The target is catechol-2,3-dioxygenase from Paenibacillus aquistagni, or possibly one domain of it. The site is a patch of loops and neighbouring strands that offers a binder hydrophobic side chains, several charges and exposed backbone.

Target sequence: MLKIQHVHLLTDHLAKLEEFYGTQFGLPIVERQSQSFTVKAGRSYLTFSSTHISGDNPYYHFAFDIPSNKIKDAKSWLQSKAISLNVLPNHSVEFVSSSWNSTSIYFYDPAGNIVELIARHDLRNERDTSFNANHLLSISELGIVVPDVVGVTERLTRELSIQVYKGSVTENFAALGSVEGLLIFSEYDRVWLGSNKPARYFKTEVQLEGVRTGSYTISDLPYFLVCR

The starting binder, a 121-residue nanobody: QVQLVESGGGLVQAGGSLRLSCAASGYNVSKGHMGWFRQAPGKEREGVAAMLSGSGETLYADSVKGRFTISRDKGKNTVYLQMDSLKPEDTATYYCAAPRIGAELFTWAHWGQGTQVTVSS

The predicted pose of the binder on its target:
Amino acid sequence: MLKIQHVHLLTDHLAKLEEFYGTQFGLPIVERQSQSFTVKAGRSYLTFSSTHISGDNPYYHFAFDIPSNKIKDAKSWLQSKAISLNVLPNHSVEFVSSSWNSTSIYFYDPAGNIVELIARHDLRNERDTSFNANHLLSISELGIVVPDVVGVTERLTRELSIQVYKGSVTENFAALGSVEGLLIFSEYDRVWLGSNKPARYFKTEVQLEGVRTGSYTISDLPYFLVCR
Amino acid sequence: QVQLVESGGGLVQAGGSLRLSCAASGYNVSKGHMGWFRQAPGKEREGVAAMLSGSGETLYADSVKGRFTISRDKGKNTVYLQMDSLKPEDTATYYCAAPRIGAELFTWAHWGQGTQVTVSS
């Protein structure tokens, strides 16, 4: 089954992101360089590197998997850290998906990334302890922006030997992988769920596991996908 | 500029059906969120239905679940509200709305002129 092992993204807010994920969230910083840092979120790693383009202001959508019983506690935890939850079109902060059997909450980090915490009710991963950074179990979703969602879906399902998740394919959206990790393909300019921010192309590197070994690019887009 | 134009309102007997349309220009209904709202005389405007930009997920007010259906037609850049099993309390002016893309806070920034729905007993 597909799992997201390592995600490498750009930022123009490196110091603020290091403080946010390392100090405020309490994720272990496992590597630090002058122009990057890496945190561990359960079985996944998240690296941010400084962009070299002034004014580029890269932003992404990604999700952390939390225990299936912890959505309420996660909300309280974020509130205790003065992190405001994004309000959805129905004035709720929770997105409930019957098709995915999941509950999600969304917020922005200091770089304007659309961050999601997702409880997947098909998983038996409940926890009894108080919510903390160790309940960020993995990177569960990574957004990747493409001009042709259907074409990329057809190509990658064949080449990576991955599947469409629960029939989730439209002309502007596809979810590829498993309940343990999803690549979320979005058409350019589609508004990311949980935000008002349109999908844009920004440099993205991802290391996957549980799919066909190889290195993949998508046309001339600034993406590099590796499965080891 | 975003323009939203509602149509399809009218007078209908209780138990009847109507289909409202919202034609959009300057806003791509398949890439952004869209919403339907209503306002009865002397009452606050309330949300009725929303279609989310992602997989086309839909949200409904409890008072209309199972009776109203939001949908869209990409080719016509139009959003619909199919209203079935109408009740006198559904009498209101109905508006479609779209959020401002790129804003840090979610707000319904663009509104149509509204279309009147009157349900007689």

Numbering runs sequentially along each chain and follows no antibody scheme. All structures and binding effects here come from computation, not measurement.

At the outset, the binder's Lys31 in CDR1 and Ser53 in CDR2 hydrogen-bond to the backbone of target Val191. The CDR3 backbone meets target Asn196, and several binder side chains gather around target Pro89. Each round makes a few replacements in the baseline, the best design so far.

Round 1 combines G32I, E57D and G102R, which make predicted binding weaker. Binder Gly32 grazes target Val191, Glu57 rests on target Phe95, and Gly102 pairs its backbone with that of target Asn196. The variant cannot be placed reliably, so its contacts are unknown, though bulky side chains may fit poorly where the glycines sit.

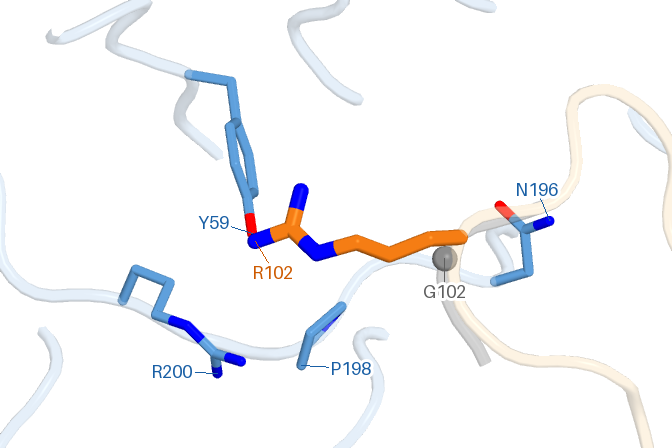
G102R near target Asn196, Pro198 and Arg200, with the old side chain in gray, the new one in orange and target residues in blue. Here and below, any dashes link polar atoms that lie close in one sampled model; the text goes by what most predictions agree on, which may be fewer bonds.

In round 2, introducing E57Y and L105P decreases the binder's predicted affinity. Tyr57 keeps the contact with target Phe95 and adds hydrogen bonds to the target backbone at Val96 and Ser98. In CDR3, Pro105 loses leucine's backbone bond to target Asn196, and binder Ser30 loses its bond to target Asn172. The losses may outweigh the gains, but neither replacement can be singled out.

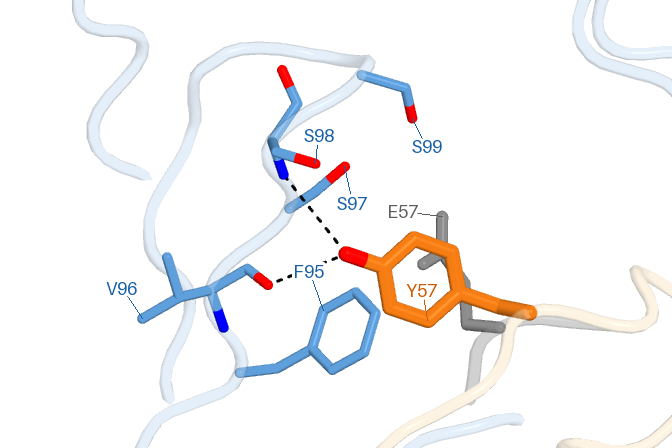
E57Y beside target Phe95, Val96 and Ser98.

Round 3 pairs S55G with E57Y, and this variant is predicted to associate with the target far more readily than the baseline. Gly55 gives up serine's contact with target Phe173, while Tyr57 lies against both Phe95 and Leu193 of the target, a hydrophobic surface that plausibly suits a ring better than a carboxylate. Binder His33 and Ser53 gain hydrogen bonds to the target backbone at Ser195 and Leu193, respectively. The two CDR2 replacements share the credit and enter the baseline.

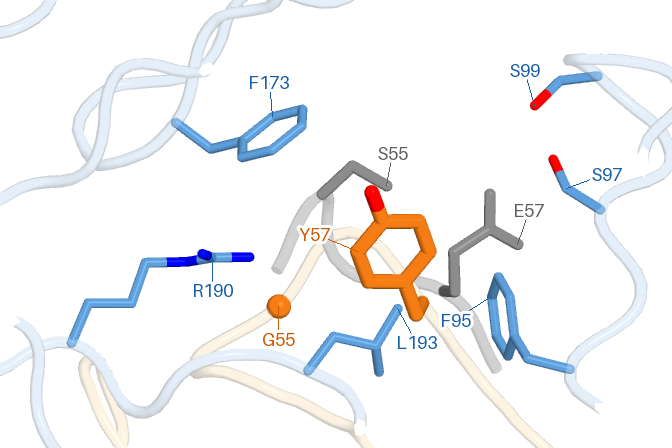
S55G and E57Y with target Phe95, Phe173 and Leu193.

For round 4, consider S53D, I101S and E104L. Relative to the baseline, computed affinity is sharply lowered, and no dependable bound structure emerges. Binder Ser53 normally bonds to the target backbone, Ile101 covers target Val191 and Pro198, and Glu104 only brushes target Tyr108. Crowding a charge against the backbone or removing hydrophobic cover could each be costly.

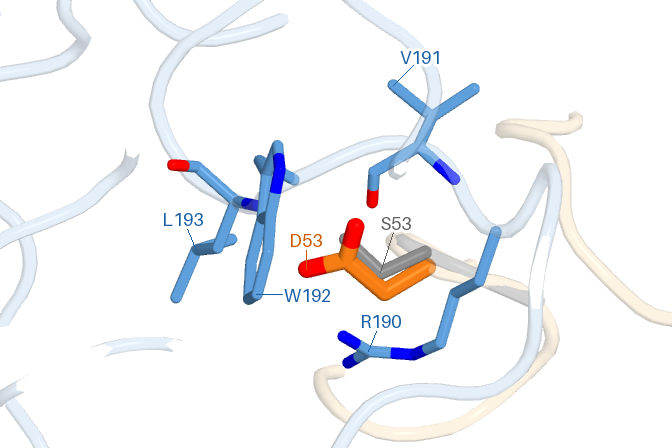
S53D laid onto the earlier design's pose, beside target Arg190, Val191, Trp192 and Leu193.

In round 5, L52Y and S53T make modelled binding much weaker. Tyr52 keeps leucine's contacts with target Pro89 and Leu193 and adds target Phe95. Thr53 presses on target Arg190 and Leu193 and bonds to the arginine, but lacks serine's hydrogen bonds to the target backbone at Val191 and Leu193. These larger CDR2 residues may disturb a close fit.

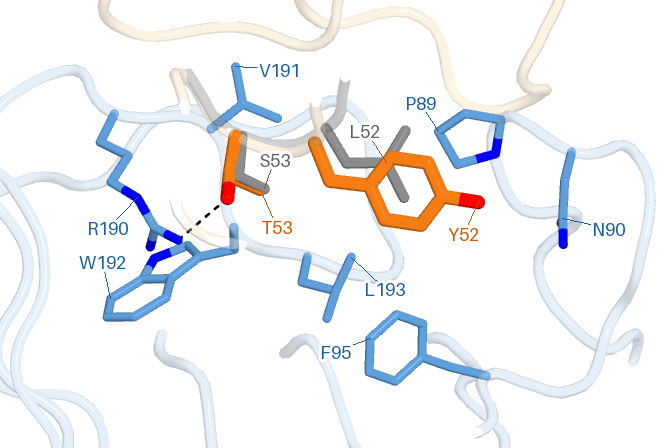
L52Y and S53T among target Pro89, Phe95, Arg190 and Leu193.

Introducing Y57D, E104K and L105P in round 6 greatly decreases expected affinity. Asp57 still touches target Phe95 but no longer reaches Leu193. Lys104 settles against target Tyr108, Pro105 again drops the bond to target Asn196, and binder His33 and Ile101 both come away from target Val191. Thinner hydrophobic packing is a likely contributor.

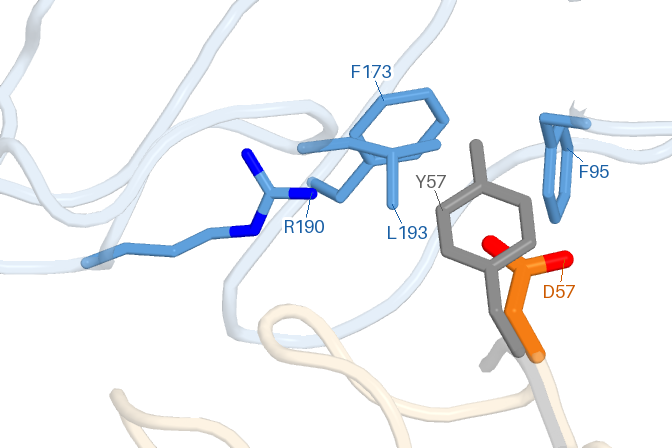
Y57D with target Phe95, Phe173 and Leu193.

The round 7 variant, with L52G, S53D and L105K, is predicted to associate far less readily than the baseline. Gly52 has no side chain to lay on target Pro89 and Leu193. Asp53 trades serine's hydrogen bonds for a salt bridge with target Arg190, while Lys105 keeps the backbone bond to target Asn196. The new charge pair apparently cannot repay what CDR2 loses.

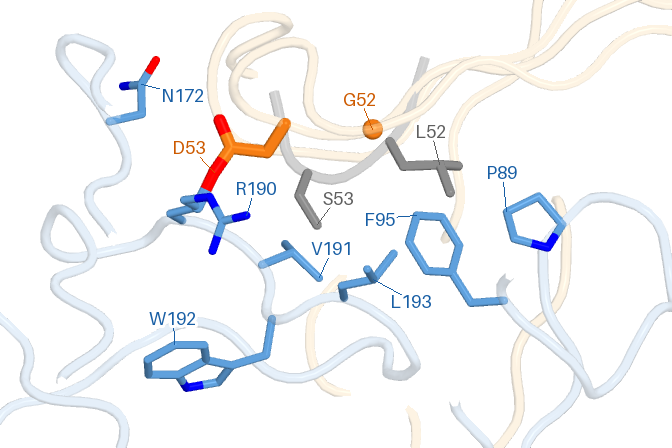
L52G and S53D with target Pro89, Arg190, Val191 and Leu193.

For round 8, take R100K and W108Y, both in CDR3. Predicted affinity rises above the baseline. Where Arg100 only skims target Asn196, Lys100 bonds to it through its backbone. The binder's new Tyr108 stays on target Pro89, as tryptophan does, and binder Ala50 and Tyr57 gain contacts with target Pro89 and Leu88, respectively. There are costs: Lys31 loses its salt bridge to target Glu187, and Leu105 its bond to target Asn196. The net gain may reflect a subtle reseating of the loops. Both replacements carry forward.

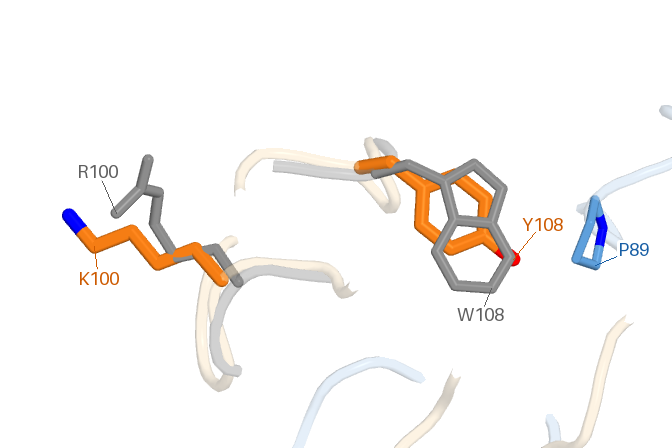
R100K and W108Y, shown with target Pro89.

In round 9, H33I and S53Q make computed binding far weaker, leaving no trustworthy model of the complex. In the baseline, His33 leans on target Val191 and bonds to the backbone of target Ser195. An isoleucine side chain cannot form that bond, and glutamine may be too long to reproduce the bonds of binder Ser53.

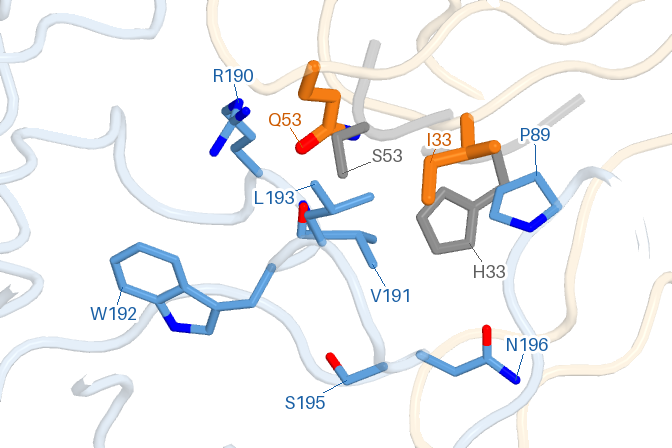
H33I and S53Q near target Val191, Leu193 and Ser195.

Round 10 introduces S53H, L59A and L105G, which markedly decrease predicted affinity. His53 keeps serine's hydrogen bonds and adds packing against target Arg190, Trp192 and Leu193, while Gly105 restores a backbone bond to target Asn196. However, Ala59 loses leucine's contact with target Asn90, binder Leu52 leaves target Pro89, and links to target Glu171 and Asn172 disappear. The contacts at position 53 do not explain the drop; the losses elsewhere might.

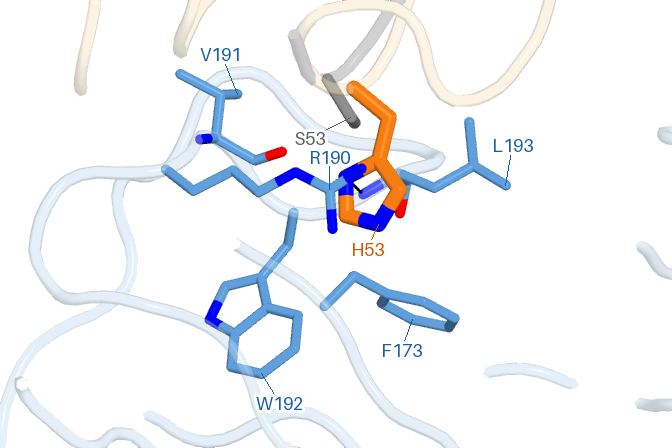
S53H against target Arg190, Val191, Trp192 and Leu193.

With H33Q and G54N, the round 11 variant is expected to associate much less readily than the baseline. Gln33 preserves the bond to target Ser195 but not histidine's packing on target Val191. Position 54 merely shifts its glancing contact from target Asn172 to Arg190 and Leu193, yet its neighbour Ser53 loses the bond to target Leu193. Either the missing ring or the loss of glycine's flexibility could matter.

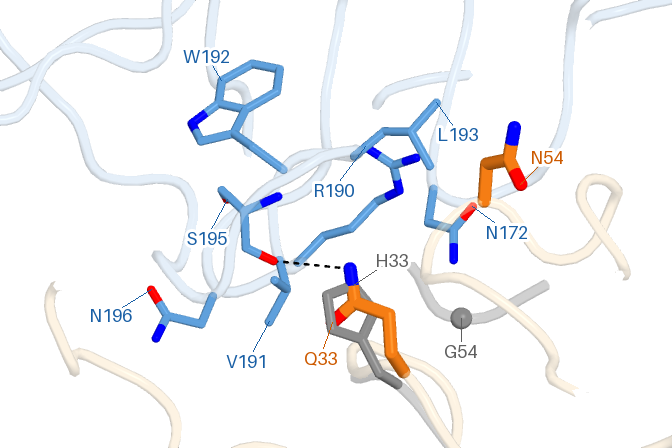
H33Q and G54N with target Asn172, Arg190, Val191 and Ser195.

Round 12 brings S30E and G32P in CDR1. Modelled affinity falls far below the baseline. Glu30 lacks serine's backbone bond to target Asn172, while Pro32, like glycine, hardly meets target Val191. Binder Lys31 and Tyr57 also shed contacts, so proline's rigid backbone may be shifting the fit more widely.

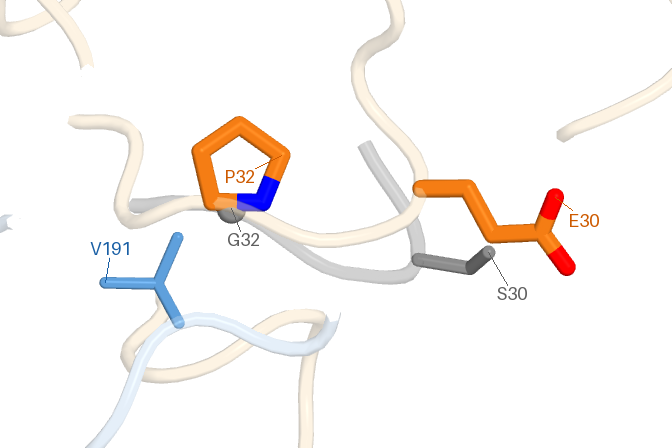
S30E and G32P, shown with target Val191.

In round 13, A50S and F106Y make predicted binding about the same. Both positions stay on target Pro89. Tyr106 spreads onto target Val87 and Leu88, but binder Tyr108 loses its own hold on that proline, so the changes may cancel. Neither replacement is kept.

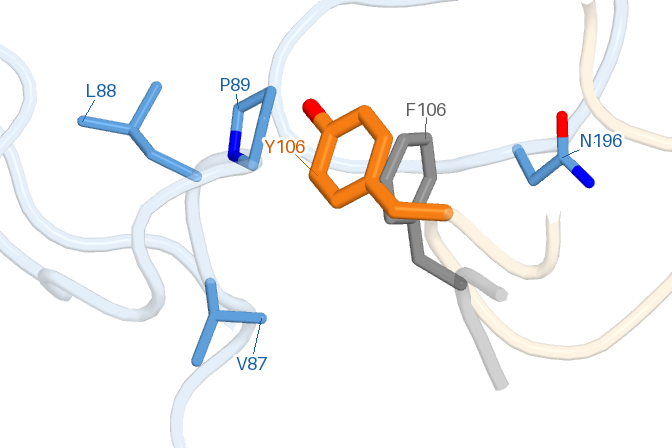
F106Y beside target Val87, Leu88 and Pro89.

Introducing N28T, L105P and F106W in round 14 increases computed affinity. Trp106 keeps phenylalanine's contact with target Pro89, and its larger ring system also reaches target Asn196. Binder position 28 has no lasting contact before or after, and Pro105 gives up only a faint touch on Asn196. Next door, binder Glu104 gains hydrogen bonds to target Tyr108 and the Asn196 backbone. Proline may be easier to accommodate now because the backbone bond it removes in rounds 2 and 6 is already gone. All three replacements join the baseline, their separate shares unknown.

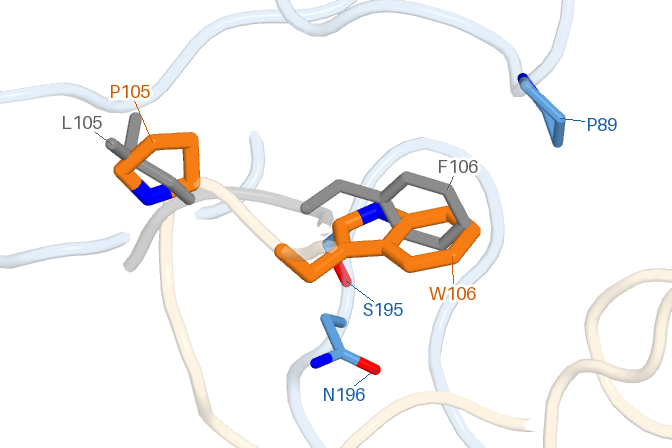
L105P and F106W with target Pro89, Ser195 and Asn196.

The round 15 variant, carrying H33Y and I101F, is predicted to associate far less readily than the baseline. Binder His33 and Ile101 both rest on target Val191, and enlarging both may overcrowd that spot. No reliable placement is available to confirm this.

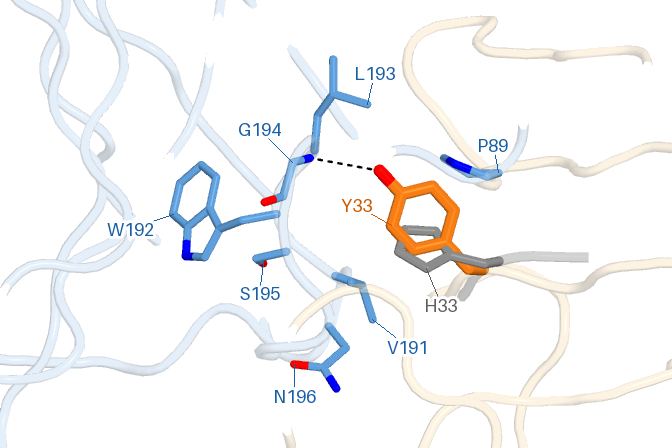
H33Y near target Pro89, Val191 and Ser195.

The best design overall is the one from round 14, carrying N28T, S55G, E57Y, R100K, L105P, F106W and W108Y. Its interface is modelled with confidence, and it is predicted to bind far better than the starting nanobody.

Final sequence: QVQLVESGGGLVQAGGSLRLSCAASGYTVSKGHMGWFRQAPGKEREGVAAMLSGGGYTLYADSVKGRFTISRDKGKNTVYLQMDSLKPEDTATYYCAAPKIGAEPWTYAHWGQGTQVTVSS

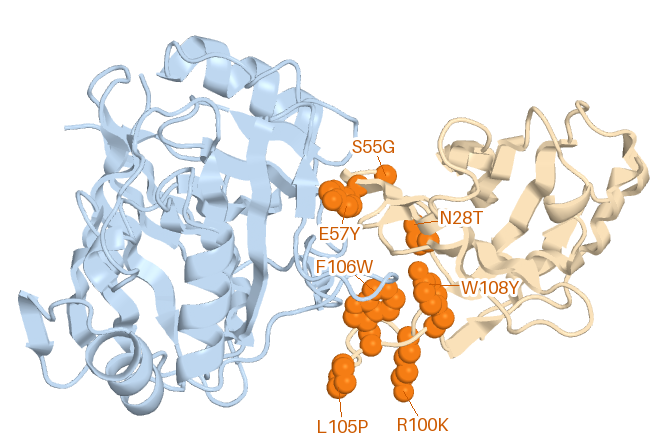
The final complex, with the target in pale blue, the binder in pale orange and side chains that differ from the start as orange spheres.

The predictions favor a binder that fits closely along the target's backbone from Arg190 to Asn196. That means a small hydrogen-bonding serine at binder position 53, a histidine at 33 that both packs and bonds, an aliphatic isoleucine at 101, and a CDR3 backbone positioned to bond with target Asn196. Around this core they favor hydrophobic cover: leucine at 52, tyrosine at 57 across target Phe95 and Leu193 (with glycine at 55), and a large aromatic at 106 on target Pro89.

They disfavor added bulk or charge at binder position 53, swapping out His33 or Ile101, and filling in Gly32. Every variant with such a change fares worse, although each carries other replacements too. Even an extra salt bridge or broader packing at one position is not enough to improve predicted binding when established contacts are lost along with it.